# Side-chain chemistry of a minibinder against a Nocardioides TLP18.3 family protein

A surface that mixes hydrophobic loops with charged side chains poses two problems at once: a binder must cover the nonpolar groups, and it must compensate the charges and backbone groups from which it displaces water. The target here, the TLP18.3, Psb32 and MOLO-1 founding protein of phosphatase from Nocardioides, presents such a site. Its loops carry leucines, prolines and a tryptophan, while its strands contribute several arginines.

The target sequence, possibly one domain of the protein, is: MGSERARSADLDVTPEAAFQAALGVAQHEKKYEIRAVHNEGQALIIRQKTKALSWPKVIMLRVHQNGSGSSVNVFVQNIPGGPTALLDGVFNGKIAEKYLTGIQGTLDGTVTAPATAVTSHYVRDDGSESPWDDPDELPEF

The starting minibinder, of 92 residues, is: GLHEDRLPTEAEIDELIERLVENLARISERWPVYPELTPERAAEARREAREALLDAVAKGRLAEEVGYYGFELPSDDPEIARRAHREYERGQ

Structure prediction before any mutation:
């Protein structure tokens, strides 16, 4: 069993509203570095800084239509090629749940995190931006 | 591993935390670019681990989440290792 974890939530809002809430969460937390945004595919790739437990995490989020509402899936893993510590599964699951709670808080007004519109793109390791054309293909950062 | 049908004892939680700290120390020895596990960093790691373990207990997820007992050293492939080191340094 690996340390990767996924959590999902069904929401009573449109996919567009859920995605804007997800984007707002990423834009209003210093620990989140947005690496990729795909507006039409409603996808985010975020790197989370870490503290004493030490490895940066990759958060991959997608929003989908779910009947008259939406579904948000949050997948969390360690950076590729780095070490995996004991309990990373626990930490990664908590990270995914916390992101979903942040989205729910933005939607119900208990958290103030309005999104600022951005065009679809990803940020390369050198800091330059490039188009992210297919949300089902990971960018070459 | 921990039993799914009972709450873990304080001693079992303490043992997991100490194994995590030992794991972190071994990773720091293997990957010199990572900071040493100073007493201050170890204390913070213990606090964070205890909080996360108790949260998993409260949610009934401890056995599922702790089922990964192994640790993996960083890749021995030089290109993969160099990329992982760049990502770690960039995230600081």
């Amino acid at each position: 069993m690996g340390s990767e974890r996924a959590r999902s939530a069904d929401l009573d809002v449109t996919p567009e509203a859920a995605f804007q809430a997800a984007l707002g969460v990423a834009q209003h937390e210093k620990k989140y570095e947005i690496r990729a945004v795909h507006n039409e595919g409603q996808a985010l790739i975020i790197r989370q800084k870490t503290k004493a437990l030490s490895w940066p995490k990759v958060i991959m989020l997608r929003v989908h239509q779910n009947g008259s509402g939406s579904s948000v899936n949050v997948f969390v893993q360690n950076i590729p090629g780095g070490p995996t510590a004991l309990l990373d599964g626990v930490f990664n699951g908590k990270i995914a749940e916390k992101y979903l709670t942040g989205i729910q808080g933005t939607l119900d007004g208990t958290v103030t995190a309005p999104a600022t519109a951005v065009t679809s793109h990803y940020v390369r390791d050198d800091g330059s931006e490039s188009p992210w054309d297919d949300p089902d293909e990971l960018p070459e950062f | 591993g921990l039993h799914e049908d009972r709450l873990p004892t304080e001693a079992e939680i303490d043992e997991l935390i100490e194994r995590l700290v030992e794991n972190l120390a071994r990773i720091s020895e293997r990957w010199p670019v990572y900071p040493e596990l100073t007493p201050e960093r170890a204390a913070e790691a213990r606090r964070e681990a205890r909080e996360a373990l108790l949260d998993a207990v409260a949610k009934g997820r401890l056995a599922e989440e702790v089922g990964y007992y192994g640790f993996e050293l960083p890749s021995d492939d030089p290109e993969i290792a160099r990329r992982a080191h760049r990502e770690y340094e960039r995230g600081q």

All structures and effects on binding described here are computed rather than measured. Each trial modifies the best design so far, called the template, and is compared with it.

## 1. Positions 49 and 80

With leucine in place of Ala49 and asparagine in place of Ile80, predicted binding is reduced. In the template, Ala49 of helix 2 grazes target Leu87 and Phe91, and Ile80 of helix 4 grazes target Gly81. The variant cannot be placed reliably on the target. Leucine may crowd the interface, but either replacement could be responsible.

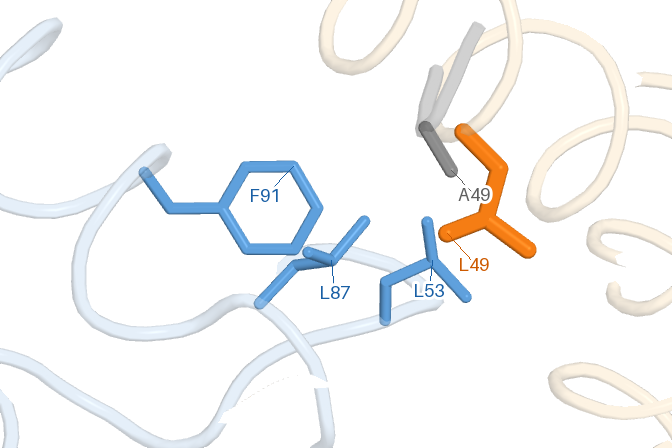
Leucine (orange) in place of binder Ala49 (gray), with target Leu53, Leu87 and Phe91 in blue. Throughout, dashed lines are the polar contacts of just the one model drawn; the description keeps to bonds found in a majority of the models.

## 2. Position 19

Tryptophan in place of Arg19 gives a poorer predicted binder. This helix 1 arginine lies just within reach of target Leu86. A large ring might in principle cover that leucine, but no dependable model of the complex emerges, so the cause of the loss is unclear.

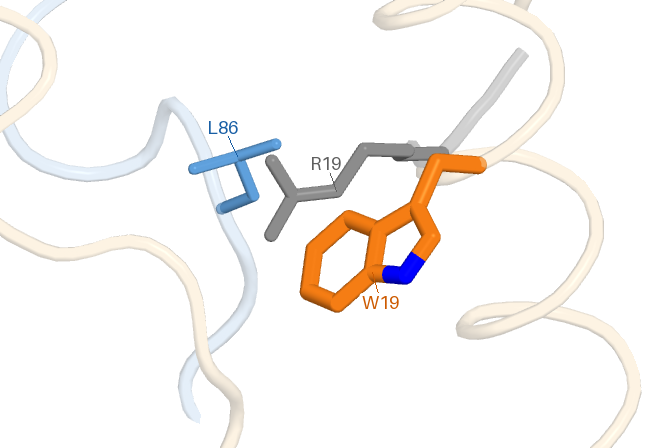
Tryptophan in place of binder Arg19, with target Leu86.

## 3. Positions 48 and 90

Tyrosine in place of Glu48, together with aspartate in place of Arg90, lowers predicted affinity. Glu48 of helix 2 rests against target Leu53, while Arg90 of helix 4 pairs with target Glu33 despite lying near target Arg35 and Arg47. Aspartate could suit those arginines but would forfeit the existing salt bridge. The variant's binding geometry is uncertain, and the two effects cannot be separated.

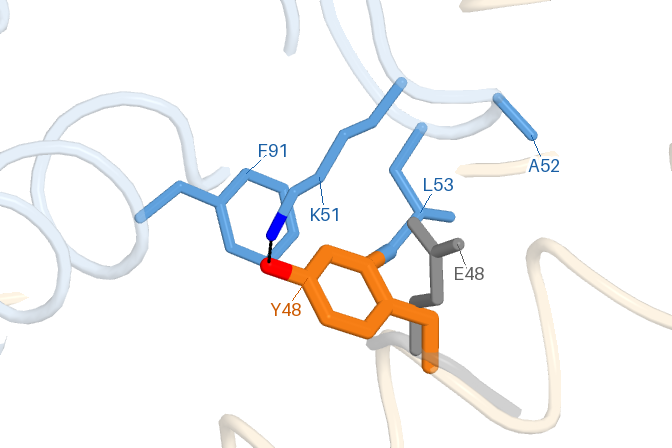
Tyrosine in place of binder Glu48, with target Lys51, Ala52, Leu53 and Phe91.

## 4. Positions 59 and 68

Serine in place of Lys59 and phenylalanine in place of Tyr68 leave predicted binding essentially unchanged, and neither is kept. Helix 2 loses the salt bridge from Lys59 to target Glu97, and loop position 68 loses its contact with target Gly2. Neither new residue finds a lasting partner, which suggests that the old contacts contribute little.

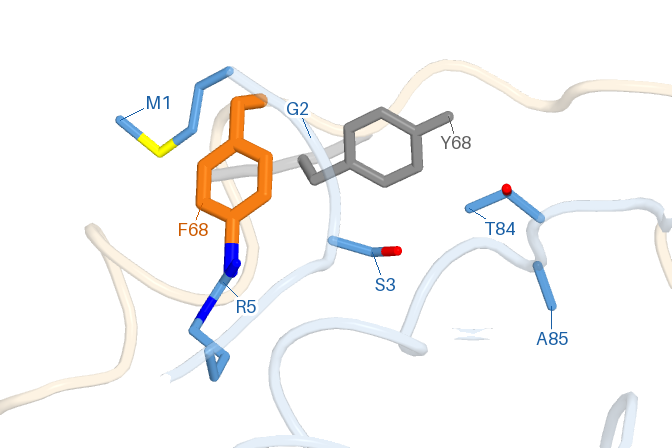
Phenylalanine in place of binder Tyr68, with target Met1, Gly2, Ser3 and Arg5.

## 5. Position 31

With tyrosine in place of Trp31, predicted affinity is about the same, and the template stands. The loop tryptophan covers target Gly82 and Pro83, whereas tyrosine retains only the proline. Binder Ile27 also parts from target Trp55. A smaller aromatic ring appears sufficient here.

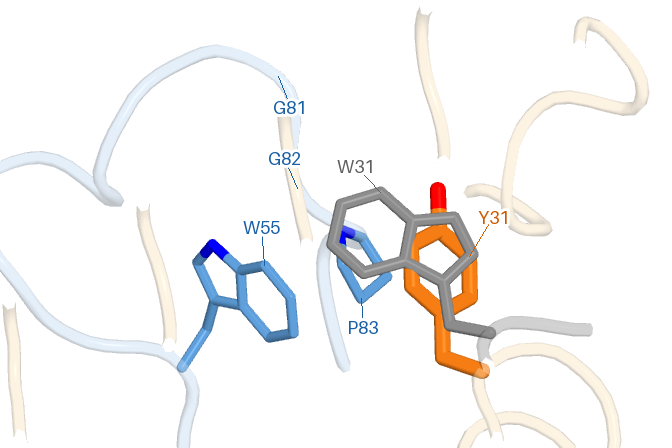
Tyrosine in place of binder Trp31, with target Trp55, Gly82 and Pro83.

## 6. Position 70

Aspartate in place of Gly70 improves predicted binding, and the variant becomes the template. The loop glycine only brushes target Leu86, and aspartate makes no persistent target contact. Elsewhere, binder Arg83 gains a salt bridge to target Asp125 and binder Tyr88 meets target Trp55, while binder Glu44 leaves target Ala52. The benefit may therefore be indirect, perhaps through a less flexible loop.

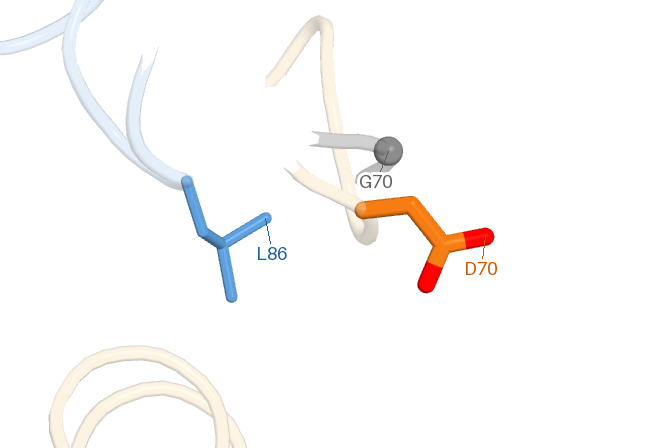
Aspartate in place of binder Gly70, with target Leu86.

## 7. Positions 20 and 55

With valine in place of Leu20 and asparagine in place of Asp55, the design is expected to be a much weaker binder. Leu20 of helix 1 sits against target Leu86, Leu87 and Phe91, and Asp55 of helix 2 lies near the like charge of target Glu97. The shorter valine may underfill the hydrophobic patch, but the replacements are not tested separately and the variant has no trustworthy pose.

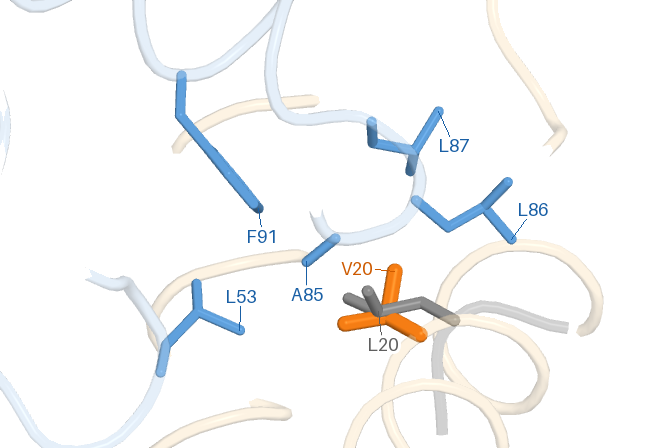
Valine in place of binder Leu20, with target Leu86, Leu87 and Phe91.

## 8. Positions 44 and 64

Lysine in place of Glu44 and phenylalanine in place of Glu64 sharply reduce predicted binding. Glu44 of helix 2 contacts target Leu53, and Glu64 of helix 3 just reaches target Arg5. The added net positive charge may be unwelcome at an arginine-rich site, although no reliable structure supports this inference.

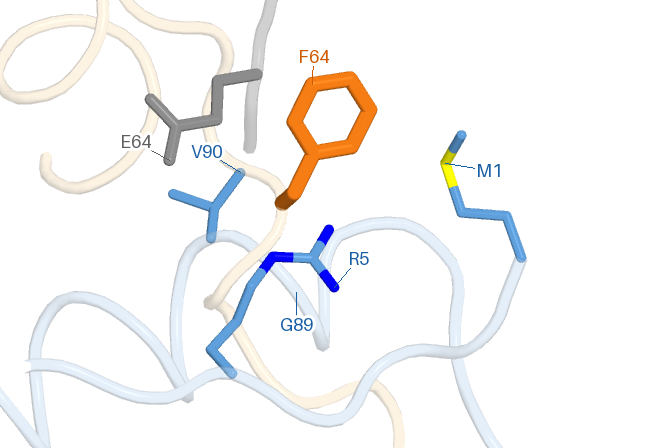
Phenylalanine in place of binder Glu64, overlaid on the template's pose, with target Met1, Arg5 and Val90.

## 9. Position 87

Glutamine in place of Glu87 lowers predicted affinity. This helix 4 glutamate forms salt bridges with target Arg35 and Arg47. Glutamine keeps the contact with target Ile79 and hydrogen-bonds through its backbone to Arg47, but both bridges disappear. Since the side chains are similar in size, charge is the likely cause, outweighing any relief of repulsion from target Asp125.

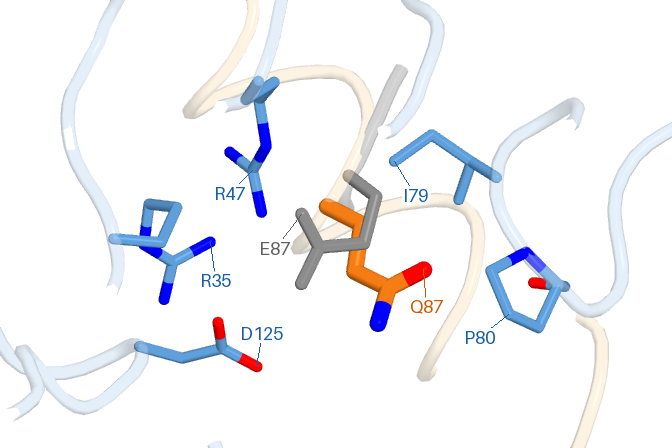
Glutamine in place of binder Glu87, with target Arg35, Arg47, Ile79 and Asp125.

## 10. Positions 20 and 68

With tyrosine in place of Leu20 and phenylalanine in place of Tyr68, the design is predicted to bind much more tightly, and both replacements enter the template. Tyr20 retains target Leu87 and Phe91 and exchanges Leu86 for Ala85. Position 68 goes from skimming target Leu86 to having no stable contact. Binder Pro35 and Tyr88 also gain contacts with target Ala52.

Fuller coverage of the hydrophobic patch by the Tyr20 ring is a plausible explanation, consistent with trial 7, although no variant isolates it.

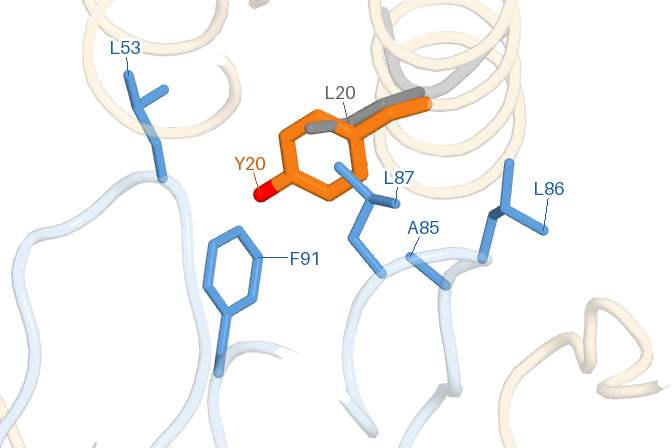
Tyrosine in place of binder Leu20, with target Ala85, Leu86, Leu87 and Phe91.

## 11. Position 72

Aspartate in place of Glu72 leaves predicted binding effectively unchanged and is not retained. Both loop residues hydrogen-bond to the backbone of target Thr84, while packing shifts from that threonine to target Pro83. Helix 1 gains some contacts and loses others, changes that may roughly cancel.

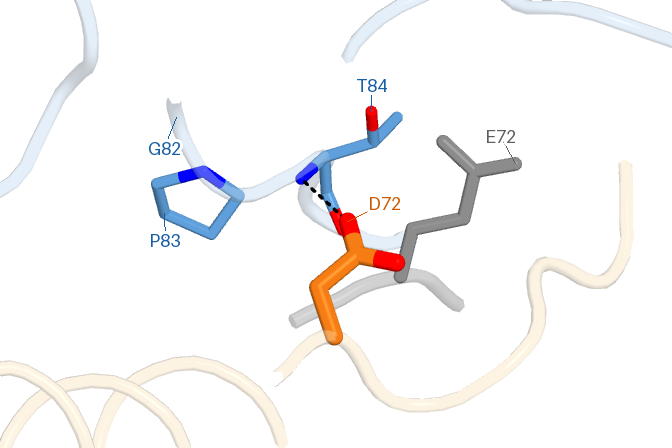
Aspartate in place of binder Glu72, with target Gly82, Pro83 and Thr84.

## 12. Position 71

Valine in place of Phe71 makes a poorer predicted binder. The loop phenylalanine has only marginal contact with target Thr84 and Ala85, whereas valine settles against target Leu86. Other contacts shift in both directions and do not explain the loss. The ring may help support the binder's own structure.

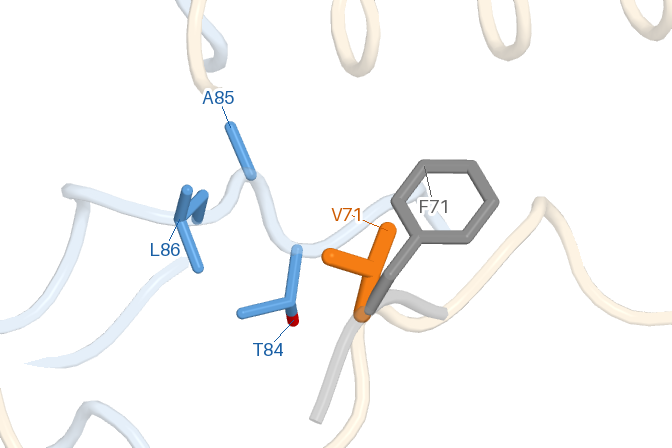
Valine in place of binder Phe71, with target Thr84, Ala85 and Leu86.

## 13. Position 87

With tryptophan in place of Glu87, predicted affinity is far lower. The indole spreads across target Arg47, Val58, Ile79 and Phe141, but both salt bridges are lost, and binder Ser75 loses its backbone hydrogen bond to target Gly81. Broader packing apparently cannot substitute for charge pairing here.

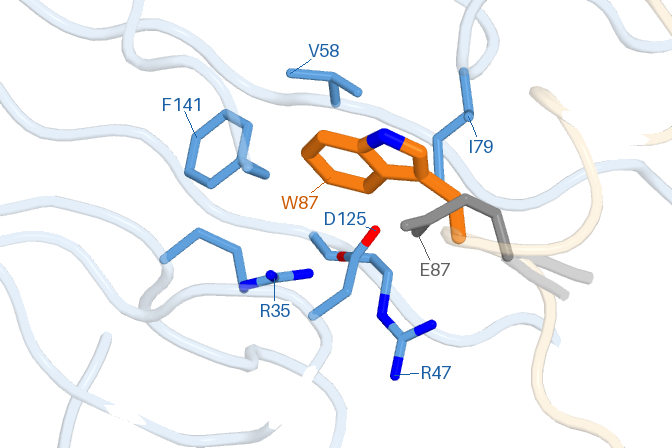
Tryptophan in place of binder Glu87, with target Arg35, Arg47, Val58, Ile79 and Phe141.

## 14. Position 87

Leucine in place of Glu87 greatly reduces predicted binding. Of the glutamate's partners, only target Ile79 remains. All three replacements at this position sacrifice the bridges to target Arg35 and Arg47, and the hydrophobic ones fare worst, plausibly because they offer those charges no polar partner.

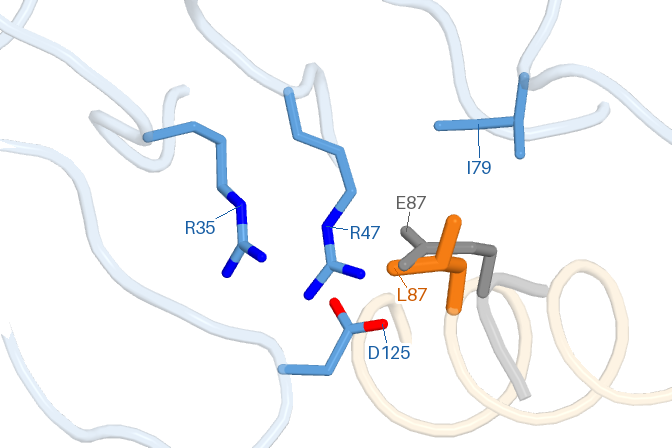
Leucine in place of binder Glu87, with target Arg35, Arg47 and Ile79.

## 15. Position 53

With lysine in place of the binder's Leu53, the design is predicted to bind far more weakly. This helix 2 leucine lies against target Leu87. The variant yields no credible bound arrangement, but burying a charge in a hydrophobic contact is a likely penalty.

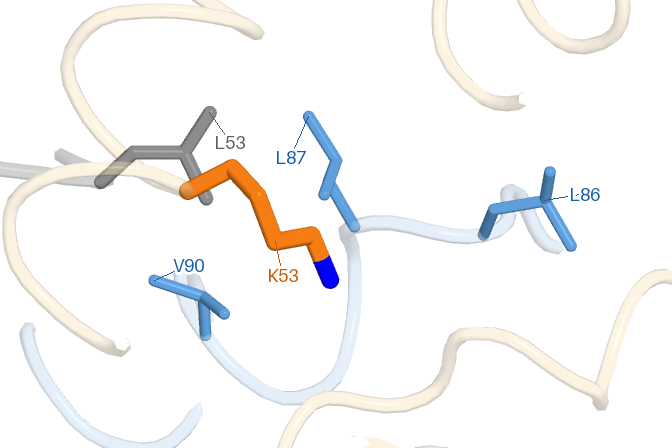
Lysine in place of binder Leu53, with target Leu86, Leu87 and Val90.

## 16. Positions 56 and 69

Methionine in place of Ala56 and serine in place of Tyr69 leave predicted affinity about level, so the template is kept. In helix 2, methionine packs against target Val90, which alanine scarcely reaches. Loop position 69 gives up target Met1 for packing on target Leu86 and a hydrogen bond to its backbone. Binder Asp55 gains a salt bridge to target Lys94, but binder Pro35 and Tyr88 release target Ala52, possibly offsetting the gains.

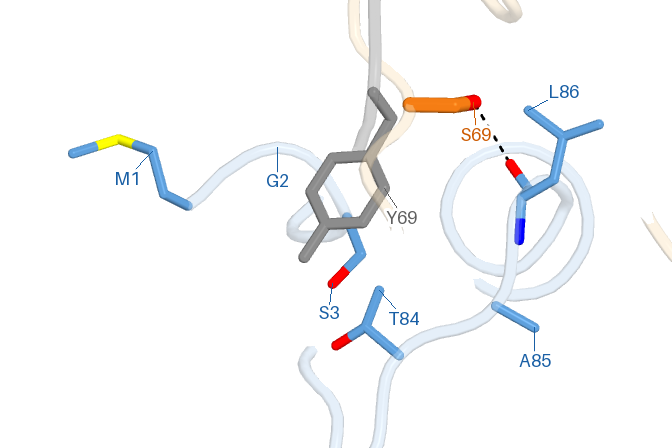
Serine in place of binder Tyr69, with target Met1, Ala85 and Leu86.

## 17. Position 65

Aspartate in place of Glu65 raises predicted affinity and is carried forward. In helix 3, either acid bridges target Arg5 and Arg7 and touches target Val90. The difference appears at binder Tyr69, which gains packing on target Ala85 and hydrogen bonds to the backbones of target Ala85 and Leu86. The shorter side chain may let the neighbouring loop sit closer.

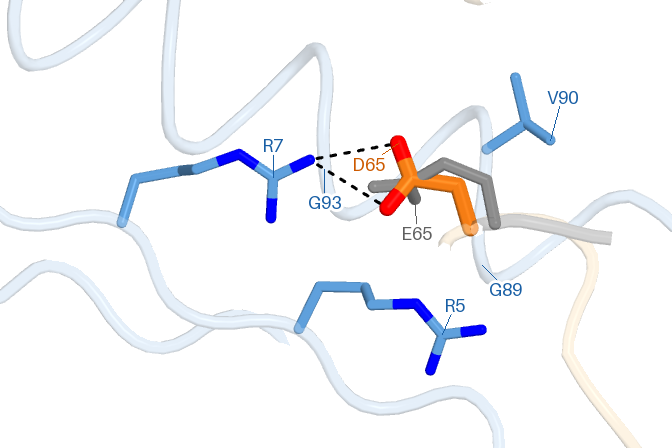
Aspartate in place of binder Glu65, with target Arg5, Arg7 and Val90.

## The resulting design and the preferences of the site

The best design comes from trial 17 and is expected to be a much stronger binder than the starting one. It carries the new residues Tyr20, Asp65, Phe68 and Asp70, and its interface is modelled with confidence.

Its sequence is: GLHEDRLPTEAEIDELIERYVENLARISERWPVYPELTPERAAEARREAREALLDAVAKGRLAEDVGFYDFELPSDDPEIARRAHREYERGQ

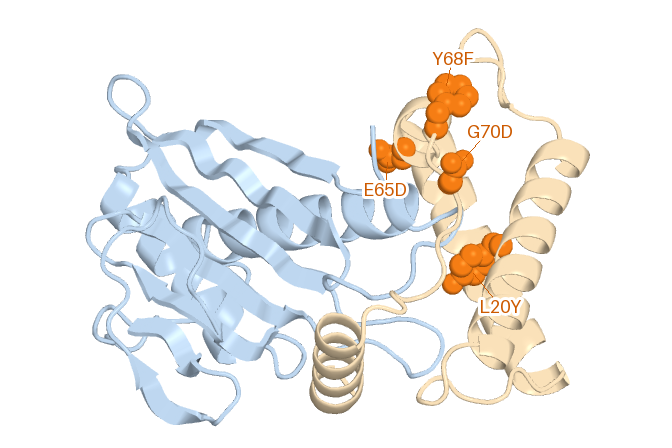
The final complex, with the target pale blue, the binder pale orange and side chains that differ from the start as orange spheres.

The predictions favor hydrophobic cover for target Leu87 and Phe91, supplied by tyrosine at binder position 20 (adopted together with Phe68) and leucine at 53. Around target Trp55 and Pro83, the binder packs with Leu24, Ile27, Tyr34 and an aromatic residue at 31, where tryptophan and tyrosine serve about equally.

They also favor acids opposite both arginine pairs: glutamate at binder position 87 for target Arg35 and Arg47, and aspartate at 65 for target Arg5 and Arg7. In the binder loop after helix 3, they prefer aspartate to glycine at 70 and phenylalanine to valine at 71, and accept either acid at 72.

The clearest changes to avoid in the binder are a neutral or, especially, hydrophobic residue at 87, lysine at 53 and tryptophan at 19. Valine at 20 and loss of the acids at 44 and 64 are also suspect, although that evidence comes only from paired replacements.